Mutating a minibinder against NreC

The target is the oxygen regulatory protein NreC from Amycolatopsis sp. CA-230715, and the sequence used here may be just one domain of it.

Target sequence: MLRVVVVDDDASIRSGLERALTAAGDIEVVATATGAKAIDVVALHRPDVVLLDQSGFTVLRELRREAPRTKVAMLTASGGDAVATALRAGAAGVVLTDTAPEQLAQLVRTVAAGGVVLPPRSVRGRRVW

The site lies toward the C-terminal end of this sequence. It includes a helical stretch bearing the target's A84, L87 and R88, another bearing Q103, L107 and T110, and a hydrophobic strand running from V116 to L118, followed by P119, P120 and R121.

The binder is a 63-residue minibinder, and it starts as: SNYEYYTDENGDLEVLGGWIQVYGNPEAYKEFMEKYVPPEDKKEAEEIYEILKEYKEARDAAQ

Structure prediction before any mutation:
């Protein structure tokens, strides 16, 4: 059972991702949190993976320092210019908030296993692939 | 574009549903990007490749 925390300030995104991940059967969302609560929630639950919205690069750096065994992937609504920045800050990749549930579950499994996940050419905000 | 399903010979890179998944081998990513990333987007892909190399170096040093 992979243990996940979802961090996003938008409650609809938190609920939607929780439902999508829970449908996988091998993934448990052990908590959801806003960015302000993320460090405390991760320290309490010690998840395998955190999905963290893009406004949380300060949170990402703190998680890498305080919980280095926890893998972090950044959430974004679009594939802006953040992919290289996220990786340099220590994220295991970038995941789109509207990723289909089956694909989202697979990306979480890859991140938990130590892999890096990258969106296709949409990381530039274009559908170039 | 060719994103349905792809994996390299050793399983170090997998493309599924358009998503690229890299398992600790930056050279598998470099080979993929040279073959499939169009020329106008290769500079961003090369930046990602350099970062993946740094990840591998850090992982190897920790062993």
């Amino acid at each position: 059972m992979l243990r996940v925390v979802v961090v996003d300030d938008d409650a609809s995104i938190r609920s939607g991702l929780e439902r999508a991940l829970t449908a996988a059967g091998d993934i448990e969302v052990v908590a959801t949190a806003t960015g302000a609560k993320a460090i405390d929630v991760v320290a309490l639950h010690r998840p395998d993976v955190v999905l963290l919205d893009q406004s949380g690069f300060t949170v990402l750096r703190e998680l890498r320092r305080e919980a280095p065994r926890t893998k972090v992937a950044m959430l974004t609504a679009s594939g802006g210019d953040a992919v290289a920045t996220a990786l340099r800050a220590g994220a295991a990749g970038v995941v789109l908030t509207d990723t289909a549930p089956e694909q989202l579950a697979q990306l979480v499994r890859t991140v938990a296993a130590g892999g890096v996940v990258l969106p296709p050419r949409s990381v530039r905000g274009r559908r170039v692939w | 574009s060719n994103y349905e399903y792809y994996t390299d010979e050793n399983g170090d890179l997998e493309v599924l549903g358009g998503w690229i998944q890299v398992y600790g081998n930056p050279e598998a990513y470099k080979e993929f990007m040279e073959k499939y990333v169009p020329p106008e987007d290769k500079k961003e892909a090369e930046e990602i490749y350099e970062i993946l190399k740094e990840y591998k170096e850090a992982r190897d040093a920790a062993q």

The binder's second strand pairs with the target's strand through backbone hydrogen bonds, while its second helix lies across the target's A84, L87 and R88. Each mutant is made from the current lead, meaning the best design so far, and is compared with it. All structures and binding outcomes here come from computer prediction, not from measurement.

The first mutant carries Q21G. The binder's Q21, on the pairing strand, rests against the target's L107 and T110 and hydrogen bonds to T110. The modelled interaction gets weaker. Glycine only grazes the target's T110 and V116, so the likely cost is the loss of both the packing and the hydrogen bond. Glycine also tends to make a strand more flexible. The starting design remains the lead.

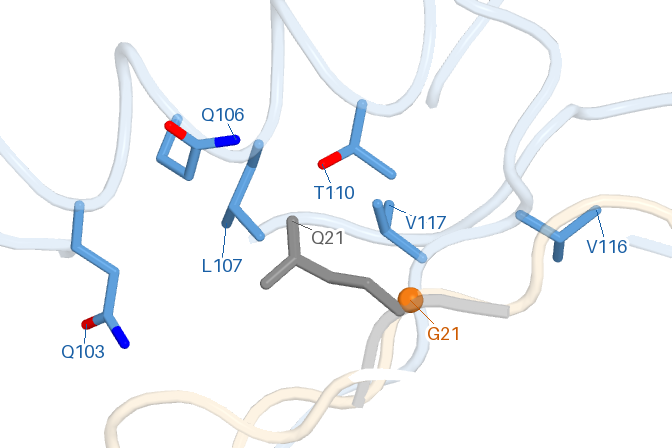
Q21G is shown near the target's L107, T110 and V116, with the old side chain in gray, the new one in orange and target residues in blue. The close-ups each come from a single predicted structure, whose polar contacts are dashed; the text follows the consensus of the predictions, so the two can differ.

Next come E44W and L52A together, both in the binder's second helix. E44 forms a salt bridge with the target's R121, and L52 leans on the target's V116. The modelled interaction becomes much weaker, and the pair is dropped. The mutant cannot be placed reliably on the target, so there are no new contacts to read. A bulky tryptophan may fit poorly, or alanine may leave a hydrophobic gap, but this mutant cannot separate the two.

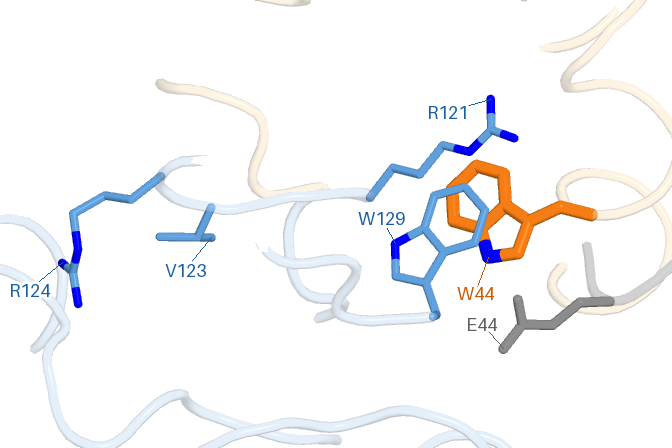
E44W is shown with the target's R121, V123, R124 and W129.

V22L changes a binder strand residue whose backbone hydrogen bonds to that of the target's V116. The modelled interaction is essentially unchanged. Leucine keeps that bond, although the binder's I48 loses touch with the target's L118. A main-chain bond needs no particular side chain as long as the strand stays in place, which may explain the tolerance. The lead keeps valine.

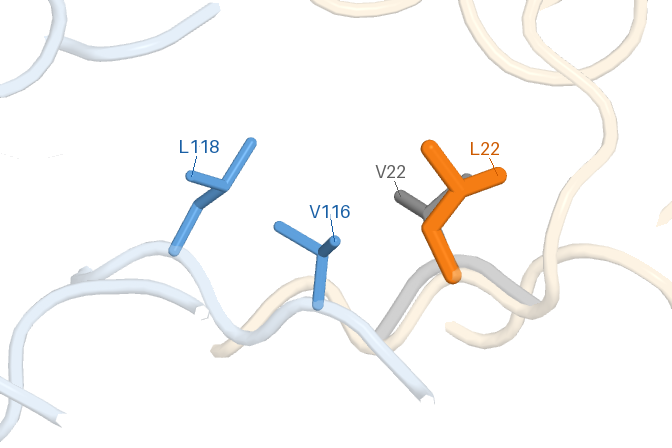
V22L is shown with the target's V116 and L118.

G17I puts a branched side chain into the loop before the binder's pairing strand, where glycine just brushes the target's Q103. This weakens the modelled interaction, and G17 stays. No dependable placement emerges for the mutant, so contacts offer no explanation. Glycine can adopt backbone angles that isoleucine cannot, and the loop may need them.

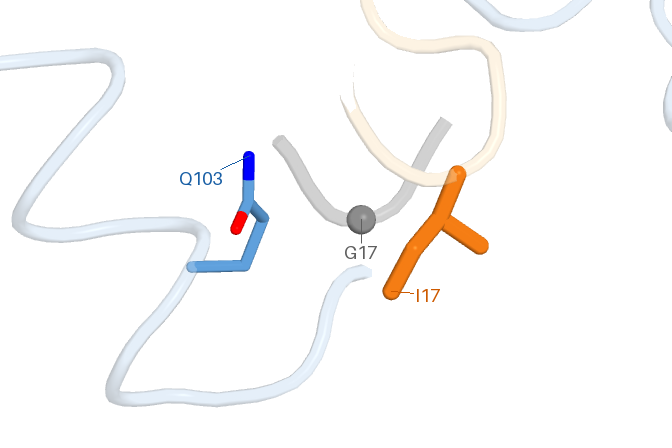
G17I is shown beside the target's Q103.

In the binder's second helix, E47A shortens a glutamate that lies against the target's A84. Little changes in the modelled interaction. Alanine makes only faint contact with the target's A84 and R88, which suggests that the glutamate contributes little in this design. With nothing gained, the mutation is not kept.

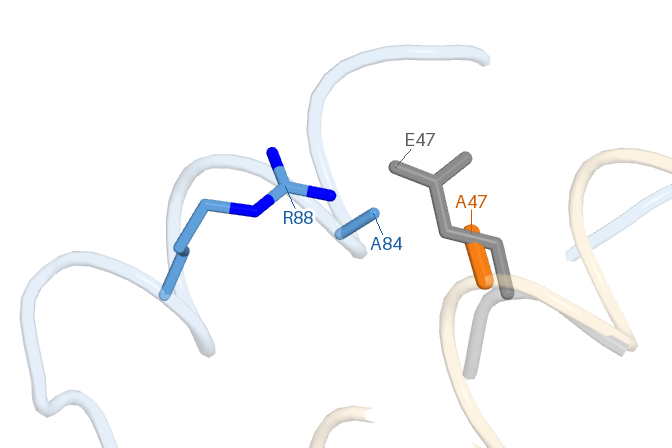
E47A is shown with the target's A84 and R88.

E44D retains the negative charge of the binder's E44, the salt bridge partner of the target's R121, on a side chain one carbon shorter. The modelled interaction holds about level. Aspartate makes no lasting contact with the target, so this bridge appears dispensable, perhaps because the binder's D41 also pairs with R121. Loss of the bridge alone is therefore an unlikely explanation for the result of E44W with L52A. The lead keeps E44.

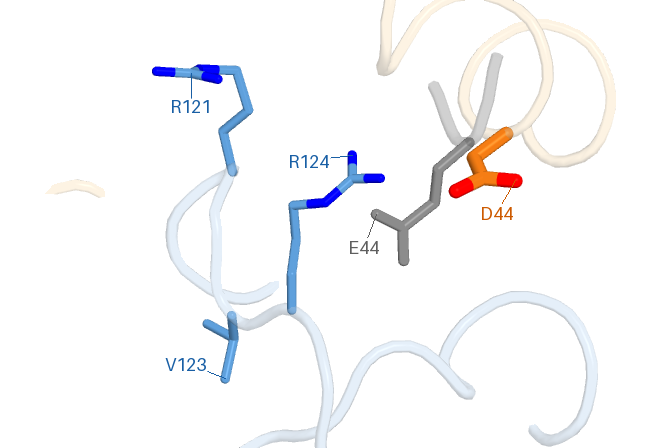
E44D is shown with the target's R121, V123 and R124.

The following mutant combines V22I and Y23S. The binder's V22 pairs with the backbone of the target's V116, and Y23, in the loop just after the strand, both touches and hydrogen bonds to the target's T110. There is no clear change in the modelled interaction. Isoleucine preserves the pairing and adds contact with the target's L118, serine merely skims G115, and the binder's W19 picks up the target's T99. Gains and losses may cancel, or neither mutation may matter much. Neither is carried forward.

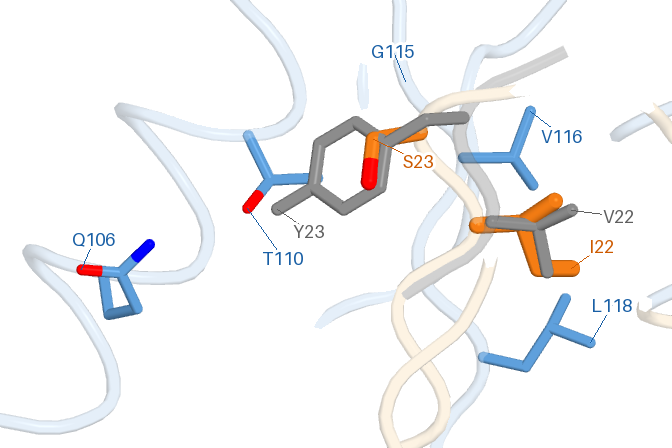
V22I and Y23S are shown with the target's T110, G115, V116 and L118.

Y55R lies late in the binder's second helix. The tyrosine hydrogen bonds to the backbone of the target's L87 and A91 and sits against L87 and V116. The modelled interaction gets stronger. Arginine keeps the hydrogen bonds to both residues while giving up the ring's packing. Its positive guanidinium group probably suits the backbone carbonyls at the end of a target helix, where partial negative charge collects, better than a single hydroxyl does. This mutant becomes the current lead.

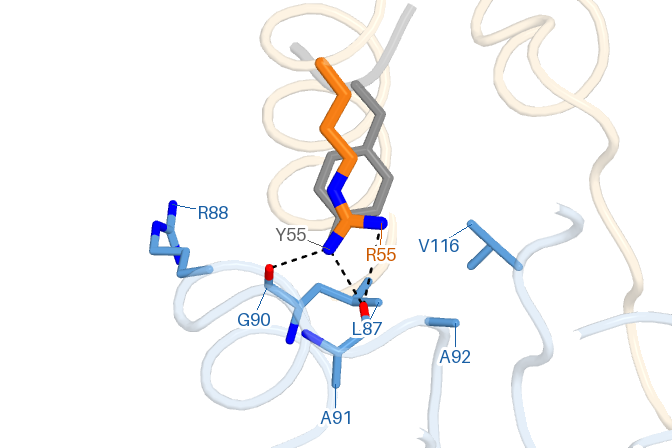
Y55R is shown with the target's L87, R88, A91 and V116.

G18Q alters the binder's other glycine before the pairing strand, one that lightly touches the target's P119 and P120. The result is a weaker modelled interaction. Glutamine does settle against the target's P120, but the binder's F32 loses a contact that it makes with the target's W129 in the current lead. A side chain here may disturb the loop or crowd the target's tail, so a new local contact need not be a net gain. G18 is retained.

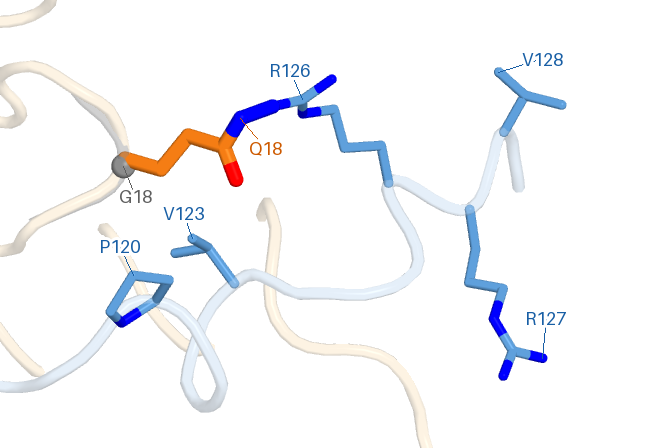
G18Q is shown with the target's P120, V123, R127 and V128.

P38A falls in the loop between the binder's helices, where the proline has no consistent contact with the target. The modelled interaction stays much as it was. Alanine, which unlike proline has a backbone NH, touches the target's S122 and forms a main-chain hydrogen bond with it, while the binder's F32 again loses the target's W129. One contact seems to be traded for another, and the lead keeps proline.

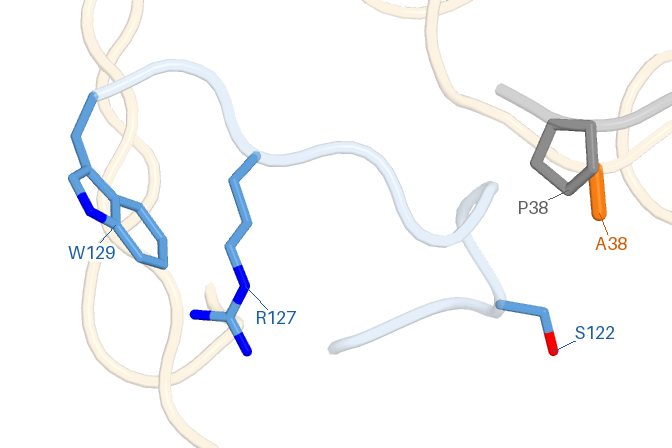
P38A is shown with the target's S122, R127 and W129.

With Y23M, the change returns to the loop after the binder's pairing strand. In the current lead, Y23 hydrogen bonds to the target's T110 and rests on T110 and G115. The modelled interaction strengthens. Methionine gives up the hydrogen bond and lies against the target's A113 and G115, while the binder's W19 loses contact with the target's V94. A flexible, nonpolar side chain plausibly fits the surface of these small residues better than a rigid ring. Y23M joins Y55R in the current lead.

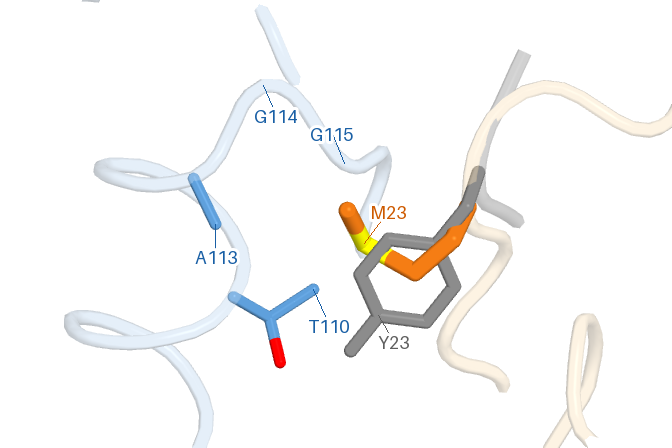
Y23M is shown with the target's T110, A113, G114 and G115.

V22M places a methionine at the neighbouring binder position, where valine makes the backbone bond to the target's V116. The modelled interaction gets far weaker. The binder shifts on the target, and residue 22 no longer holds any stable contact. The binder's W19 leaves the target's V95, L96 and Q103, and both W19 and D41 meet the target's W129. Since leucine and isoleucine preserved the pairing in earlier designs, the longer, unbranched methionine may be less able to keep the strand seated, though the contacts do not show why. V22 stays.

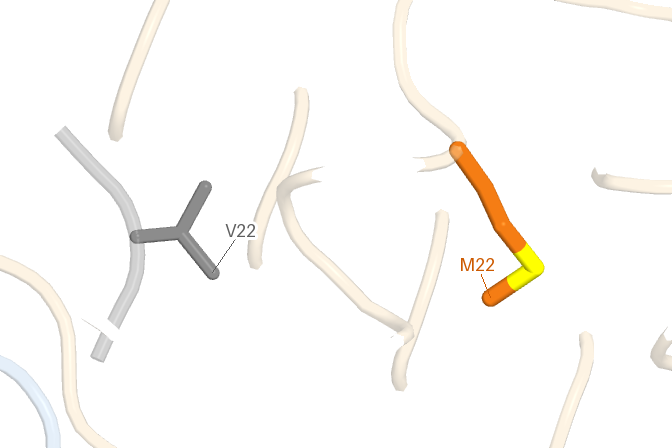
V22M is shown with the earlier binder superimposed on the mutant, and no target residue is near enough to be drawn.

Q21I puts a hydrophobic residue, of a kind common in strands, in place of the binder glutamine that touches the target's L107 and hydrogen bonds to T110. The modelled interaction weakens sharply, and the mutation is discarded. Isoleucine still touches T110, but it cannot make the hydrogen bond and no longer meets L107. Together with Q21G, this suggests that the position needs both the reach and the polar tip of glutamine.

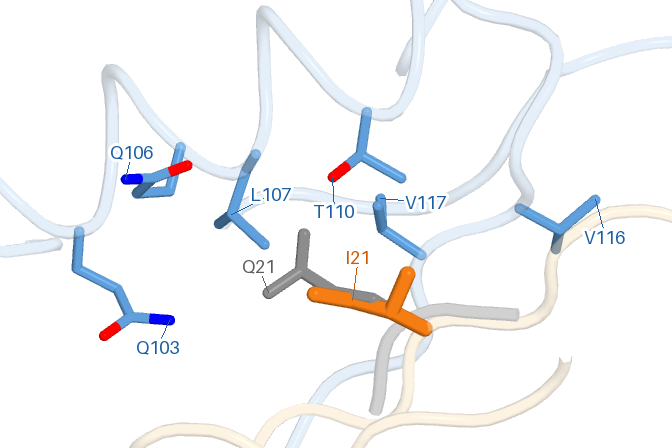
Q21I is shown with the target's Q103, L107, T110 and V116.

Another mutant pairs W19Y with M23S. The binder's W19, on the pairing strand, nestles among the target's V95, L96, T99, Q103, L107, L118, P119 and P120, and M23 covers the target's A113 and G115. Overall, the modelled interaction is about the same. Tyrosine keeps most of the tryptophan's contacts and adds hydrogen bonds to the target's T99 and the backbone of L96. The backbone of the binder's L16 also regains a hydrogen bond to the target's Q103, whereas serine only brushes T110 and G115. A gain at position 19 could be offset by lost packing at 23, but neither is isolated. The lead is unchanged.

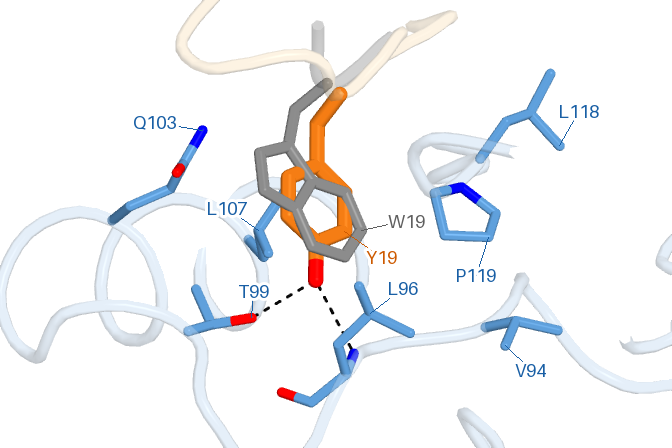
W19Y is shown with the target's L96, T99, Q103, L107 and L118.

W19Y is then combined with D41A. The binder's W19 occupies the same pocket, and D41, in the loop before the second helix, lies against the target's R121 and forms a salt bridge with it. This time the modelled interaction grows stronger. Tyrosine again hydrogen bonds to the target's L96 backbone and T99, and the bond from the binder's L16 to the target's Q103 returns. Alanine gives up the salt bridge and touches the target's V128, while the binder's P38 and E40 gain contacts with the target's V128 and V123, respectively. The hydroxyl may satisfy polar groups in the pocket, and removing a charge may let the target's hydrophobic tail residues approach. Neither mutation is tested alone, so the credit belongs to the pair, and both enter the current lead.

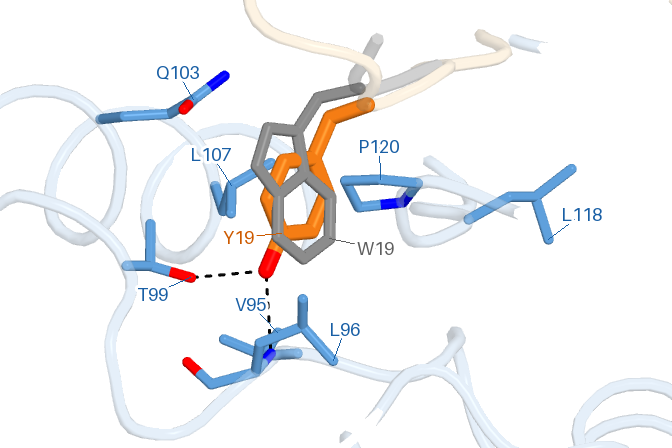
W19Y is shown with the target's V95, L96, T99, L107, L118 and P120.

K42R exchanges one positive residue for another early in the binder's second helix, where the lysine makes no regular contact with the target. The modelled interaction hardly moves. Arginine finds no steady partner either, as might be expected of a conservative change away from the interface, and it is not kept.

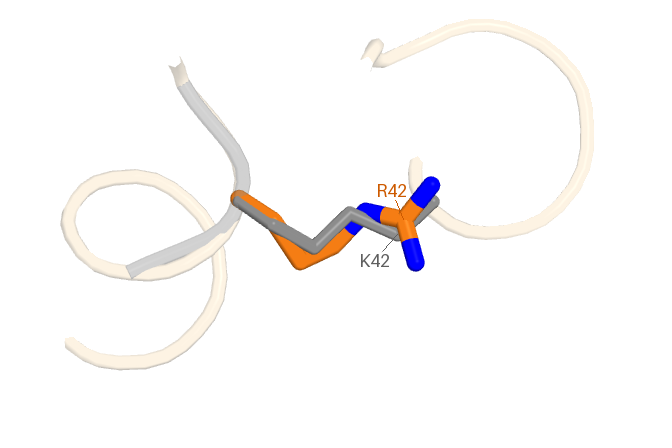
K42R is shown with no target residue close enough to be drawn.

The best design overall carries W19Y, Y23M, D41A and Y55R. Its modelled interaction is much stronger than that of the starting design, and its interface is predicted with confidence.

Final sequence: SNYEYYTDENGDLEVLGGYIQVMGNPEAYKEFMEKYVPPEAKKEAEEIYEILKERKEARDAAQ

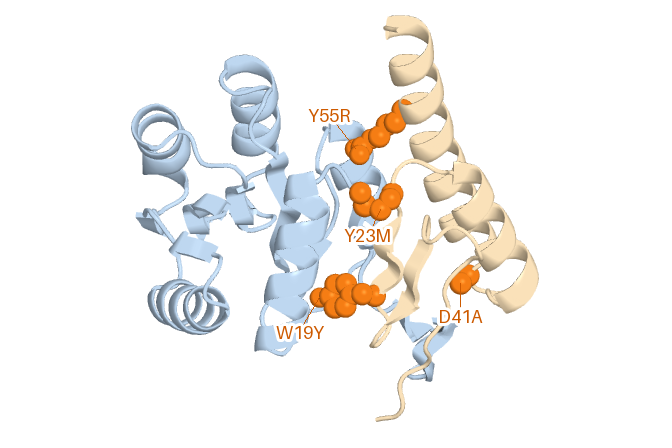
The whole final complex is shown with the target in pale blue, the binder in pale orange and the side chains that differ from the start as orange spheres.

For this target, the predictions favor a binder strand whose positions 20 and 22 pair with the backbone of the target's L118 and V116. On that strand, they favor an aromatic residue at 19, where tyrosine can also hydrogen bond to the target's L96 and T99, glutamine at 21 for the target's L107 and T110, and a branched aliphatic residue at 22. Just beyond, methionine at 23 suits the target's A113 and G115.

In the binder's second helix, hydrophobic I48, I51 and L52 cover the target's A84, L87, V116 and L118, though none is tested alone, and arginine at 55 is favored for the backbone of the target's L87 and A91. Alanine at 41, seen only alongside Y19, accompanies added contact with the target's tail. Either salt bridge to the target's R121 appears expendable, and the binder's positions 38, 42 and 47 tolerate the changes tried. The predictions argue against bulky replacements for the binder's G17 and G18, glycine or isoleucine at 21, methionine at 22, and the combination of E44W with L52A.